The target was the YjbR protein from Actinomycetes.

Target sequence: MPGGVGPSVDRVFWSVGRRVLAMYPGDEEGRMLRSPGLTTSGRFYAFATATDLVVKLPSVRVHELVHSGRGLSCAPRPGRPMKEWVRIPSPEEESCLSYLLEARTFVSAVAGNRRG

Starting nanobody (VHH) sequence: QVQLQESGGGLVQAGGSLRLSCAASGYTSSILGMAWYRQAPGKEREFVAAIPLGVSPDYADSVKGRFTISRDNAKNTVYLQMNSLKPEDTAVYYCAAIIDGGRPGLPYWGQGTQVTVSS

A model of the two together, with the target as the first chain:
């Protein structure tokens, strides 16, 4: 493989995700099909593929990450990106943790509002 | 209620091709990912291919290079193009979807479509 390929993102996610579950024992590991994911109150806030961490964040934050080049749109077709989901390619462990905690905070707050 | 409708199964000679479709309807939240699984007689349901939200597709090793999953988000439809089919691919193929805000980690399933590959 060309370039310095580190461990797959889903391996990093699995390692870092155990730390998040220890911080929040009410959160649960889930499966986003074959991808490991994390949920709070039954709602996914993150999952990982071999290449990307995928997190749910406020739309302004998603825009900022995409605009700065730190993230990529979640748009299976061009022109219709998901407003509150962003892909972070190849995060290091500490940035993975930071994104997971940020996403958890967002989805926790949104879940409270949507439950009514 | 969320409904998944598979189509495109049938009988095909080894080396042939089929294209499966799965249309999702009746959902009120975002679909986070869609996938194909299959179940051969006497075996447990096994993963075939997935297309998570906005990321590259994932495949079982046994189908890489032969099968291609794709998604039309405008119609919430997933496709499985199956080329170079082998008798070992004979199974009922099931579509699966994960819905944002659904039960944790539990996909919704279609009823399945039979694929039979004769030698």
């Amino acid at each position: 493989m060309p370039g310095g390929v580190g461990p797959s993102v889903d391996r990093v996610f699995w390692s870092v995700g155990r730390r998040v579950l220890a911080m929040y024992p009410g959160d649960e590991e889930g499966r986003m099909l074959r991808s490991p994911g994390l949920t709070t109150s039954g709602r996914f806030y993150a999952f990982a593929t071999a290449t990307d961490l995928v997190v749910k964040l406020p739309s302004v934050r998603v825009h900022e990450l995409v605009h700065s080049g730190r993230g990529l749109s979640c748009a299976p077709r061009p022109g219709r990106p998901m407003k509150e989901w962003v892909r972070i390619p190849s995060p290091e462990e500490e940035s993975c943790l930071s994104y997971l905690l940020e996403a958890r905070t967002f989805v926790s707050a949104v879940a409270g509002n949507r439950r009514g | 209620q969320v409904q998944l409708q598979e189509s495109g199964g049938g009988l095909v000679q080894a080396g042939g091709s089929l294209r499966l479709s799965c249309a999702a309807s009746g959902y009120t939240s975002s679909i986070l990912g869609m996938a194909w699984y299959r179940q051969a007689p006497g075996k447990e349901r096994e993963f075939v291919a997935a297309i998570p939200l906005g990321v590259s597709p994932d495949y079982a090793d046994s189908v890489k290079g032969r099968f291609t999953i794709s998604r039309d988000n405008a119609k919430n439809t997933v496709y499985l193009q199956m080329n170079s089919l082998k008798p070992e691919d004979t199974a009922v193929y099931y579509c699966a979807a994960i819905i944002d805000g659904g039960r944790p980690g539990l996909p919704y399933w279609g009823q399945g479509t039979q694929v039979t590959v004769s030698s």

All structures and outcomes here were computed, so a prediction rather than an assay decided each result.

With P104R, in the binder's CDR3, predicted affinity went sharply up. The starting design could not be placed reliably on the target, whereas R104 lay against target G42 and formed a backbone-to-backbone hydrogen bond with it. Proline restricts the main chain and lacks an amide hydrogen, so its removal probably helped the loop pair with the target's backbone. This variant became the running best.

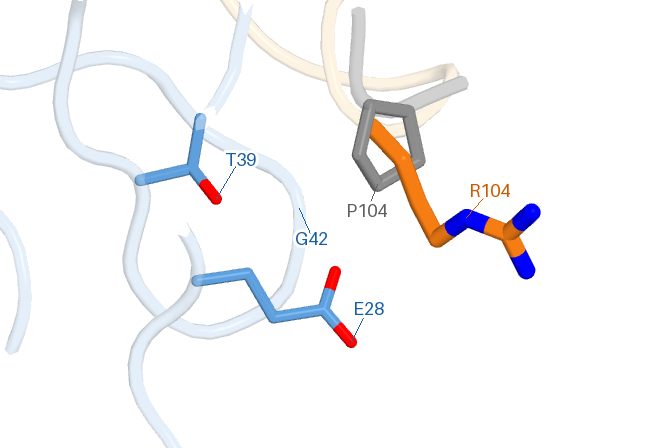
P104R near target E28, T39 and G42, with the old side chain gray, the new one orange and target residues blue. Only one of the repeated predictions is pictured each time, with dashes for its possible hydrogen bonds; only those that persist from model to model count as bonds in the text.

As a result of D100T, also in CDR3, predicted affinity fell steeply. Binder D100 had formed a salt bridge with target K56 and a hydrogen bond to target W85, packing against both. With threonine, which has no charge to offer the lysine, no dependable binding mode emerged. The substitution was dropped.

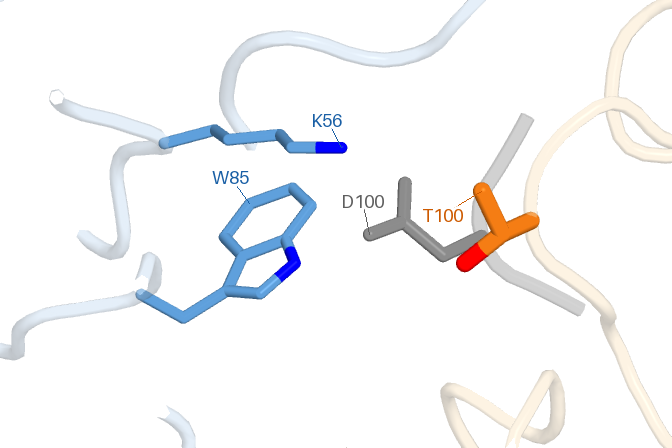
D100T with target K56 and W85.

Introducing M34I into CDR1 lowered the binder's modelled affinity. Binder M34 had only grazed target L33, yet the isoleucine variant had no clear placement. So small a contact did not explain the loss, although a branched side chain might have disturbed the nanobody's own packing. Methionine stayed.

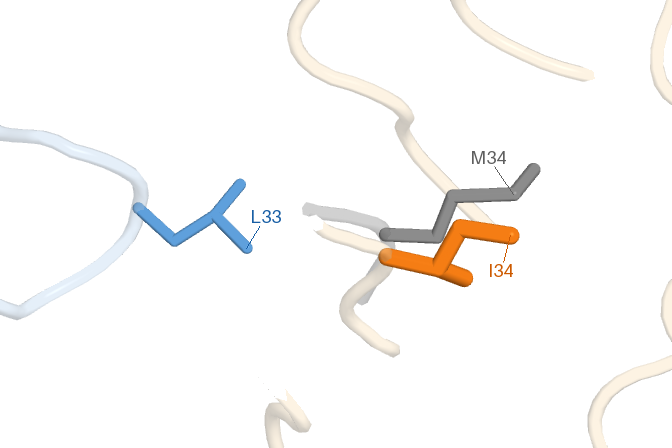
M34I beside target L33.

Swapping in R104K left a binder predicted to be about as good as the running best. Lysine kept the backbone hydrogen bond with target G42 and traded the packing on that residue for a salt bridge with target E28. Either long, basic side chain apparently served here, and the added charge pair brought no clear advantage. R104 was retained.

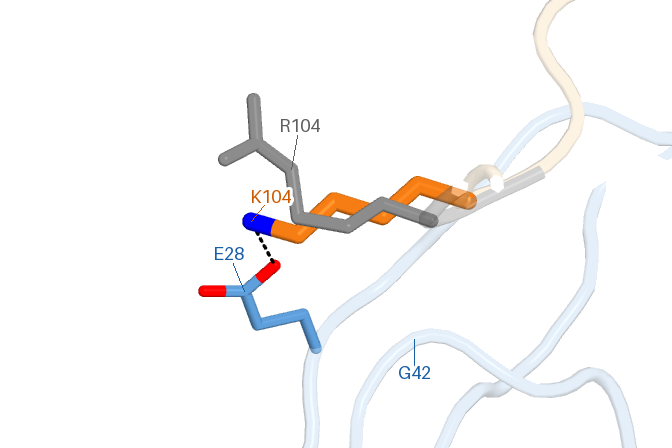
R104K with target E28 and G42.

The consequence of D58G, in CDR2, was weaker predicted binding. Binder D58 had formed a salt bridge with target R34, while glycine made no lasting contact. Binder R104 also lost its packing on target G42. The charge pair seemed to be a useful anchor, and D58 was kept.

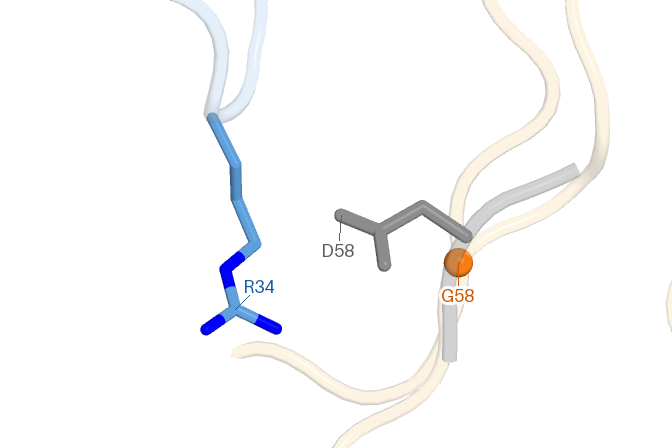
D58G beside target R34.

The R103Y variant's computed affinity was roughly unchanged. In CDR3, arginine had only brushed target G42, and tyrosine brushed both S41 and G42. Elsewhere, binder N76 gained a hydrogen bond to target R77, while binder A50, L53 and I98 lost packing on target L33, M82 and F44, respectively. These changes may have offset one another, and the running best stood.

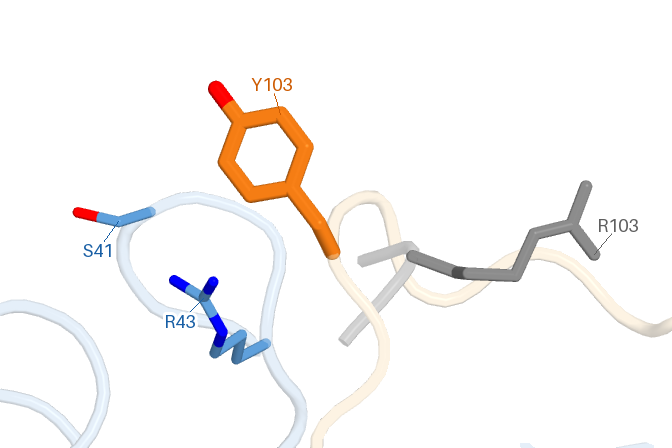
R103Y near target S41 and R43, with the old binder laid onto the new pose.

With I98L, in CDR3, predicted affinity went down. Binder I98 had rested on a hydrophobic patch formed by target M32, L33 and F44, but the leucine variant could not be positioned with confidence. The two side chains have the same size and differ in branching, which suggested that shape mattered here. Isoleucine remained.

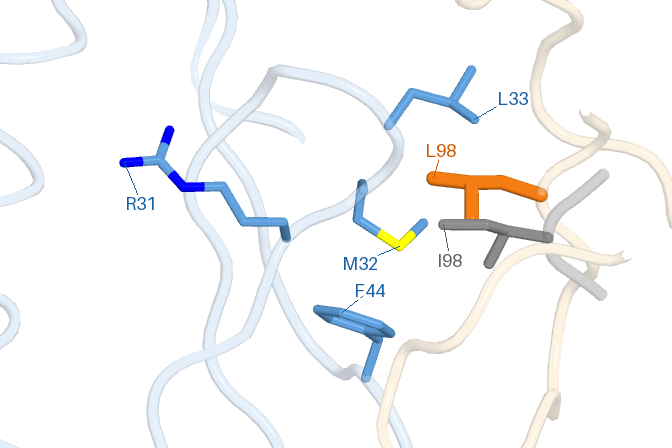
I98L with target R31, M32, L33 and F44.

As a result of I98T, modelled affinity decreased relative to the running best. Threonine still packed on target M32 and L33 but no longer on F44. It branches as isoleucine does, yet is shorter and polar, so the site appeared to need isoleucine's nonpolar reach as well as its shape. This substitution was also set aside.

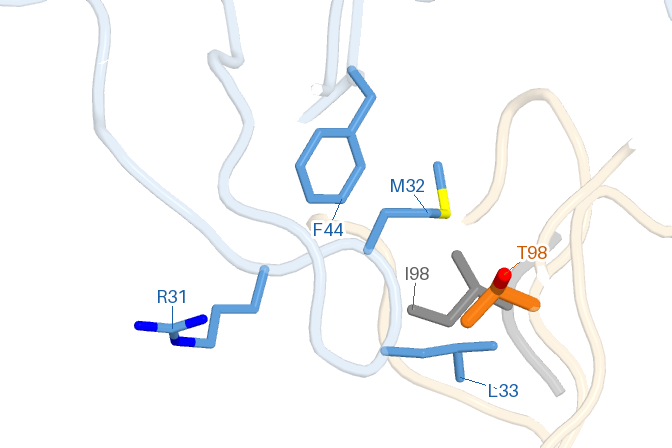
I98T with target R31, M32, L33 and F44.

Introducing V55E into CDR2 raised the binder's predicted affinity. Valine had packed on target T49 and R87, whereas glutamate made only glancing contact with R87. An acid near that arginine was plausibly favorable, although the contacts at this step did not establish the reason. E55 joined R104 in the running best.

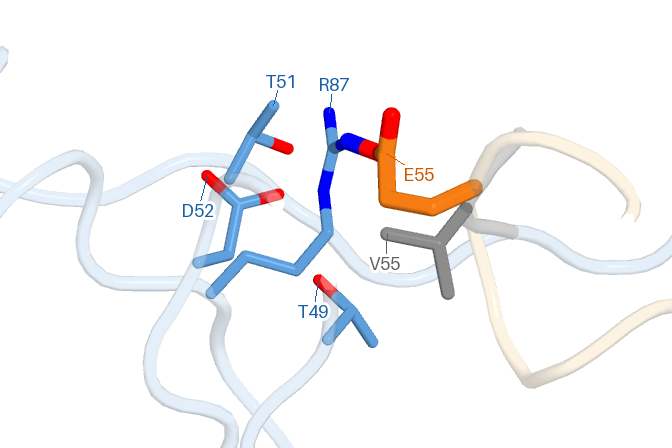
V55E among target T49, T51, D52 and R87.

Swapping in L32F, in CDR1, left a much weaker predicted binder. Binder L32 had fitted against target M32, F44 and W85. Phenylalanine kept M32 and W85 but met target F47 and M82 in place of F44, and the pose shifted. Binder E55 and D100 gained contacts, while binder L53 came away from target M82 and W85, and binder I98 from F44. The ring seemed to pry its neighbors off the surface, and leucine was kept.

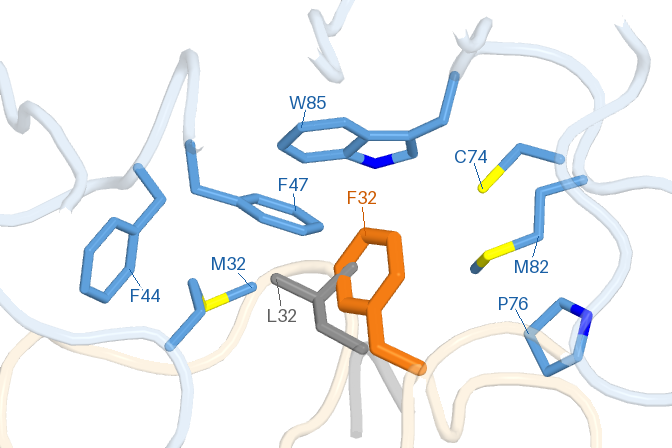
L32F among target M32, F44, F47, M82 and W85.

The consequence of G33W, also in CDR1, was greatly weakened binding in the prediction. Binder G33 had sat in light contact with target M32 and L33, and with tryptophan no convincing complex emerged. There was probably no room for an indole ring where glycine had been, and the substitution was discarded.

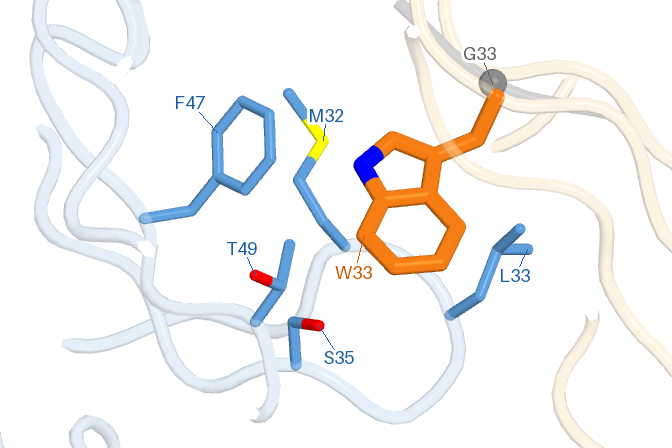
G33W near target M32, L33, S35, F47 and T49.

The P52I variant's predicted affinity increased. In CDR2, proline had only skimmed target M32 and T49, whereas isoleucine packed against target M32, L33 and F47. Binder Y59 also gained a backbone hydrogen bond to target R34. Better filling of the hydrophobic patch apparently outweighed the packing that binder A50, L53 and D100 lost on target L33, P76 and W85, respectively. I52 was carried forward with E55 and R104.

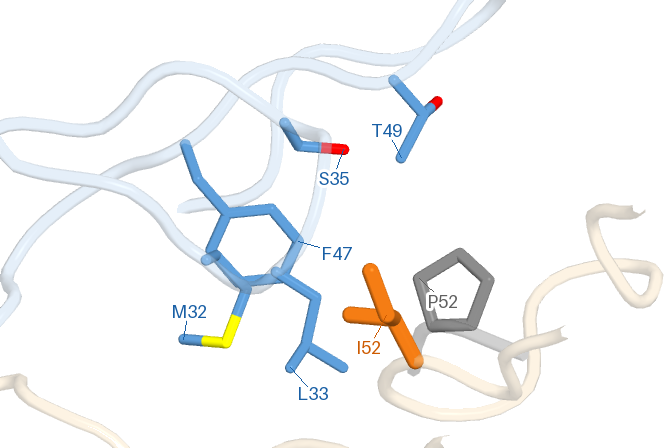
P52I with target M32, L33, S35, F47 and T49.

With R104H, computed affinity went down. In the running best, R104 packed on target G42, and histidine did so too while forming a backbone hydrogen bond with it. The local contacts therefore did not explain the decline. Farther away, binder D100 regained packing on target W85, but binder E55 lost a salt bridge it had by then formed with target R87. Arginine stayed.

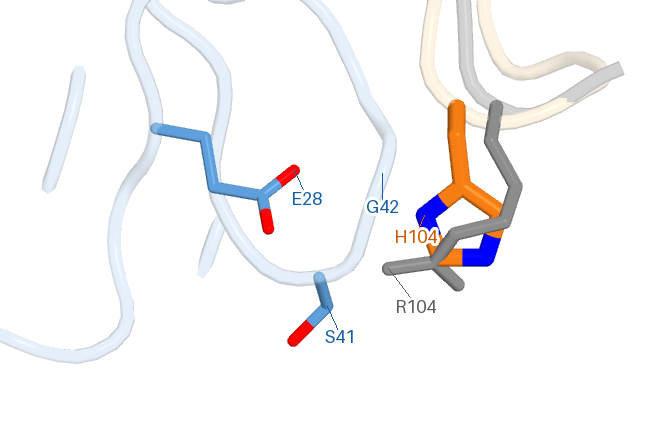
R104H beside target E28, S41 and G42.

As a result of L32M, predicted affinity dropped sharply. Like phenylalanine, the new methionine kept contact with target M32 and W85 but exchanged target F44 for F47 and M82. Binder I98 again left target F44, and binder Y59 lost its hydrogen bond to target R34. A rigid ring and a flexible chain had fared alike, suggesting that leucine's compact fit against F44 mattered. Binder L32 was retained.

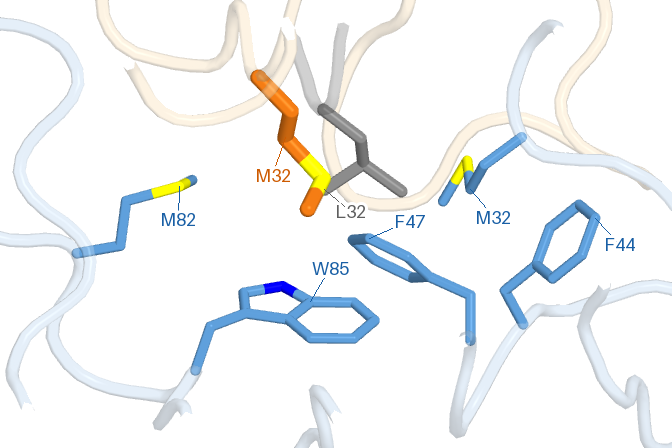
L32M among target M32, F44, F47, M82 and W85.

Introducing A50Y into CDR2 greatly lowered the expected affinity. Alanine had scarcely reached target L33, while tyrosine packed on both L33 and R34. Despite further new packing elsewhere, the hydrogen bonds from binder Y59 to target R34 and from binder G105 to target G42 disappeared, as did the contact of binder I98 with target F44. The added bulk probably unsettled the wider interface, and alanine was kept.

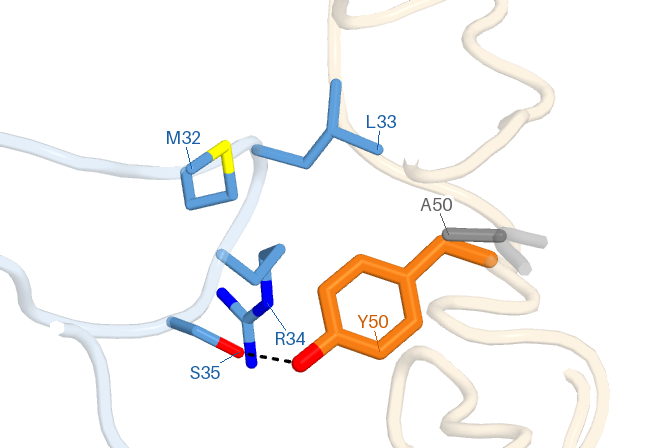
A50Y with target M32, L33, R34 and S35.

Swapping in G105F, in CDR3, left a binder predicted to be far weaker. Glycine had paired its backbone with that of target G42. Phenylalanine gave up that bond and lay on target M32, F44 and W85, the residues already used by binder L32. Binder I98 lost target F44 and binder L53 lost target M82, so the ring appeared to compete for occupied space. The running best was unchanged.

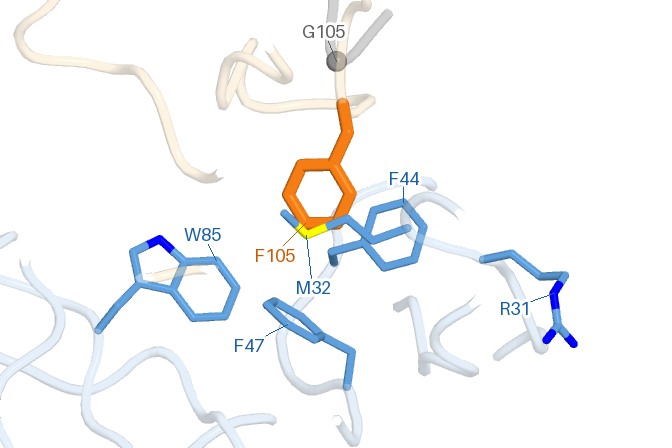
G105F near target M32, F44 and W85, with the old binder laid onto the new pose.

The consequence of I52M was much weaker modelled binding. Methionine kept isoleucine's contacts with target L33 and F47 but missed target M32. Although some contacts formed elsewhere, binder E55 lost its salt bridge with target R87 and binder Y59 its hydrogen bond to target R34. An unbranched chain may have seated CDR2 less firmly, and I52 remained.

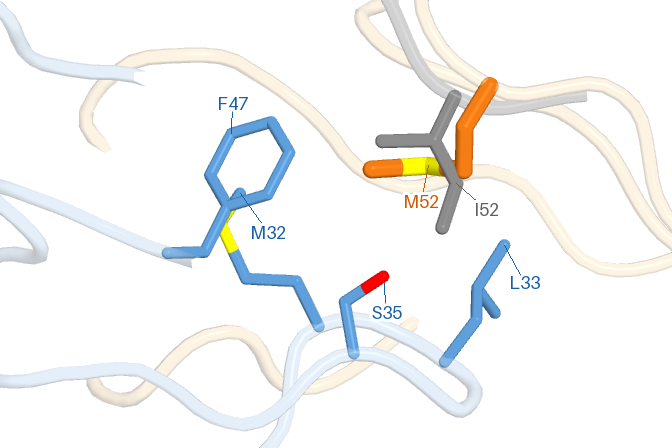
I52M with target M32, L33, S35 and F47.

The D100Y variant's predicted affinity decreased steeply. Aspartate had supplied the salt bridge to target K56, and with tyrosine the binder's position became uncertain. Both a small and a large neutral replacement had now fared badly, pointing to the negative charge as the likely requirement. D100 was kept.

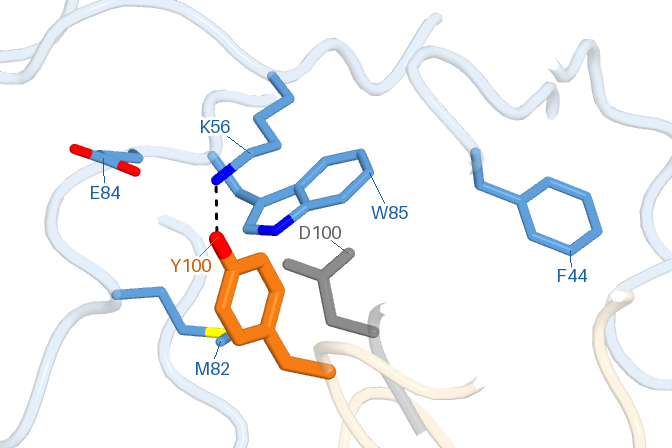
D100Y among target F44, K56, M82, E84 and W85.

With I52F, computed affinity went far down. Phenylalanine kept isoleucine's contacts with target M32, L33 and F47 and added S35. Some packing was gained elsewhere, but binder L32, L53 and I98 parted from target M32, M82 and F44, respectively. The ring was probably too large to share the patch with them, and it was not adopted.

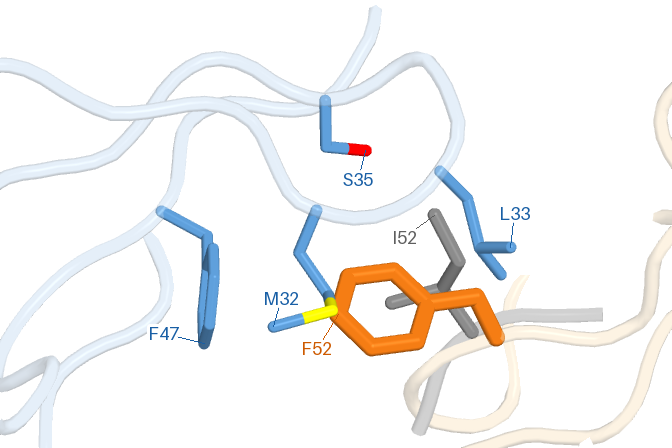
I52F with target M32, L33, S35 and F47.

The best design of the series carried P52I, V55E and P104R. Its predicted binding was far better than that of the start, and its interface was modelled with moderate confidence.

Final sequence: QVQLQESGGGLVQAGGSLRLSCAASGYTSSILGMAWYRQAPGKEREFVAAIILGESPDYADSVKGRFTISRDNAKNTVYLQMNSLKPEDTAVYYCAAIIDGGRRGLPYWGQGTQVTVSS

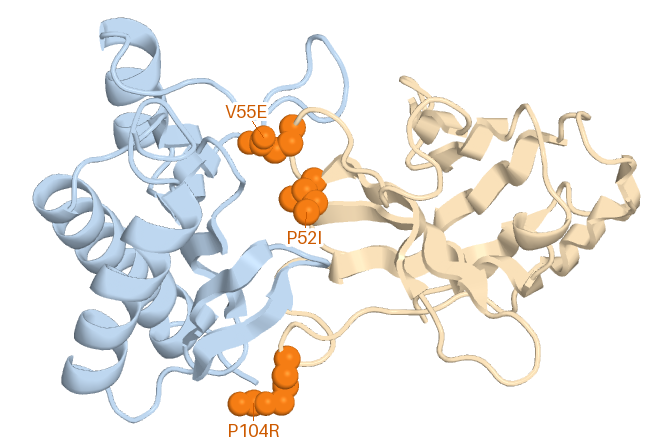
The whole final complex, with the target pale blue, the binder pale orange and the side chains changed by P52I, V55E and P104R as orange spheres.

Against this target, the predictions favored medium-sized, branched aliphatic side chains on the hydrophobic surface formed by target M32, L33, F44, F47 and W85. Binder L32, I52 and I98 each outperformed every alternative tried, and binder L53, which was never varied, extended the packing to target C74 and M82. Around that core, the predictions favored acids facing basic residues: binder D100 with target K56, binder D58 with target R34, and binder E55 with target R87, despite the like charge of target D52 nearby.

Beside target G42, the preferred binder had arginine or lysine at 104 and glycine at 105, while position 103 tolerated either arginine or tyrosine. The choices to avoid were proline and, less severely, histidine at 104, loss of the acids at 58 and 100, isoleucine at 34, and aromatic rings at 32, 33, 50, 52 or 105. Larger side chains at those positions often made new contacts of their own, but predicted binding fell as established contacts elsewhere gave way.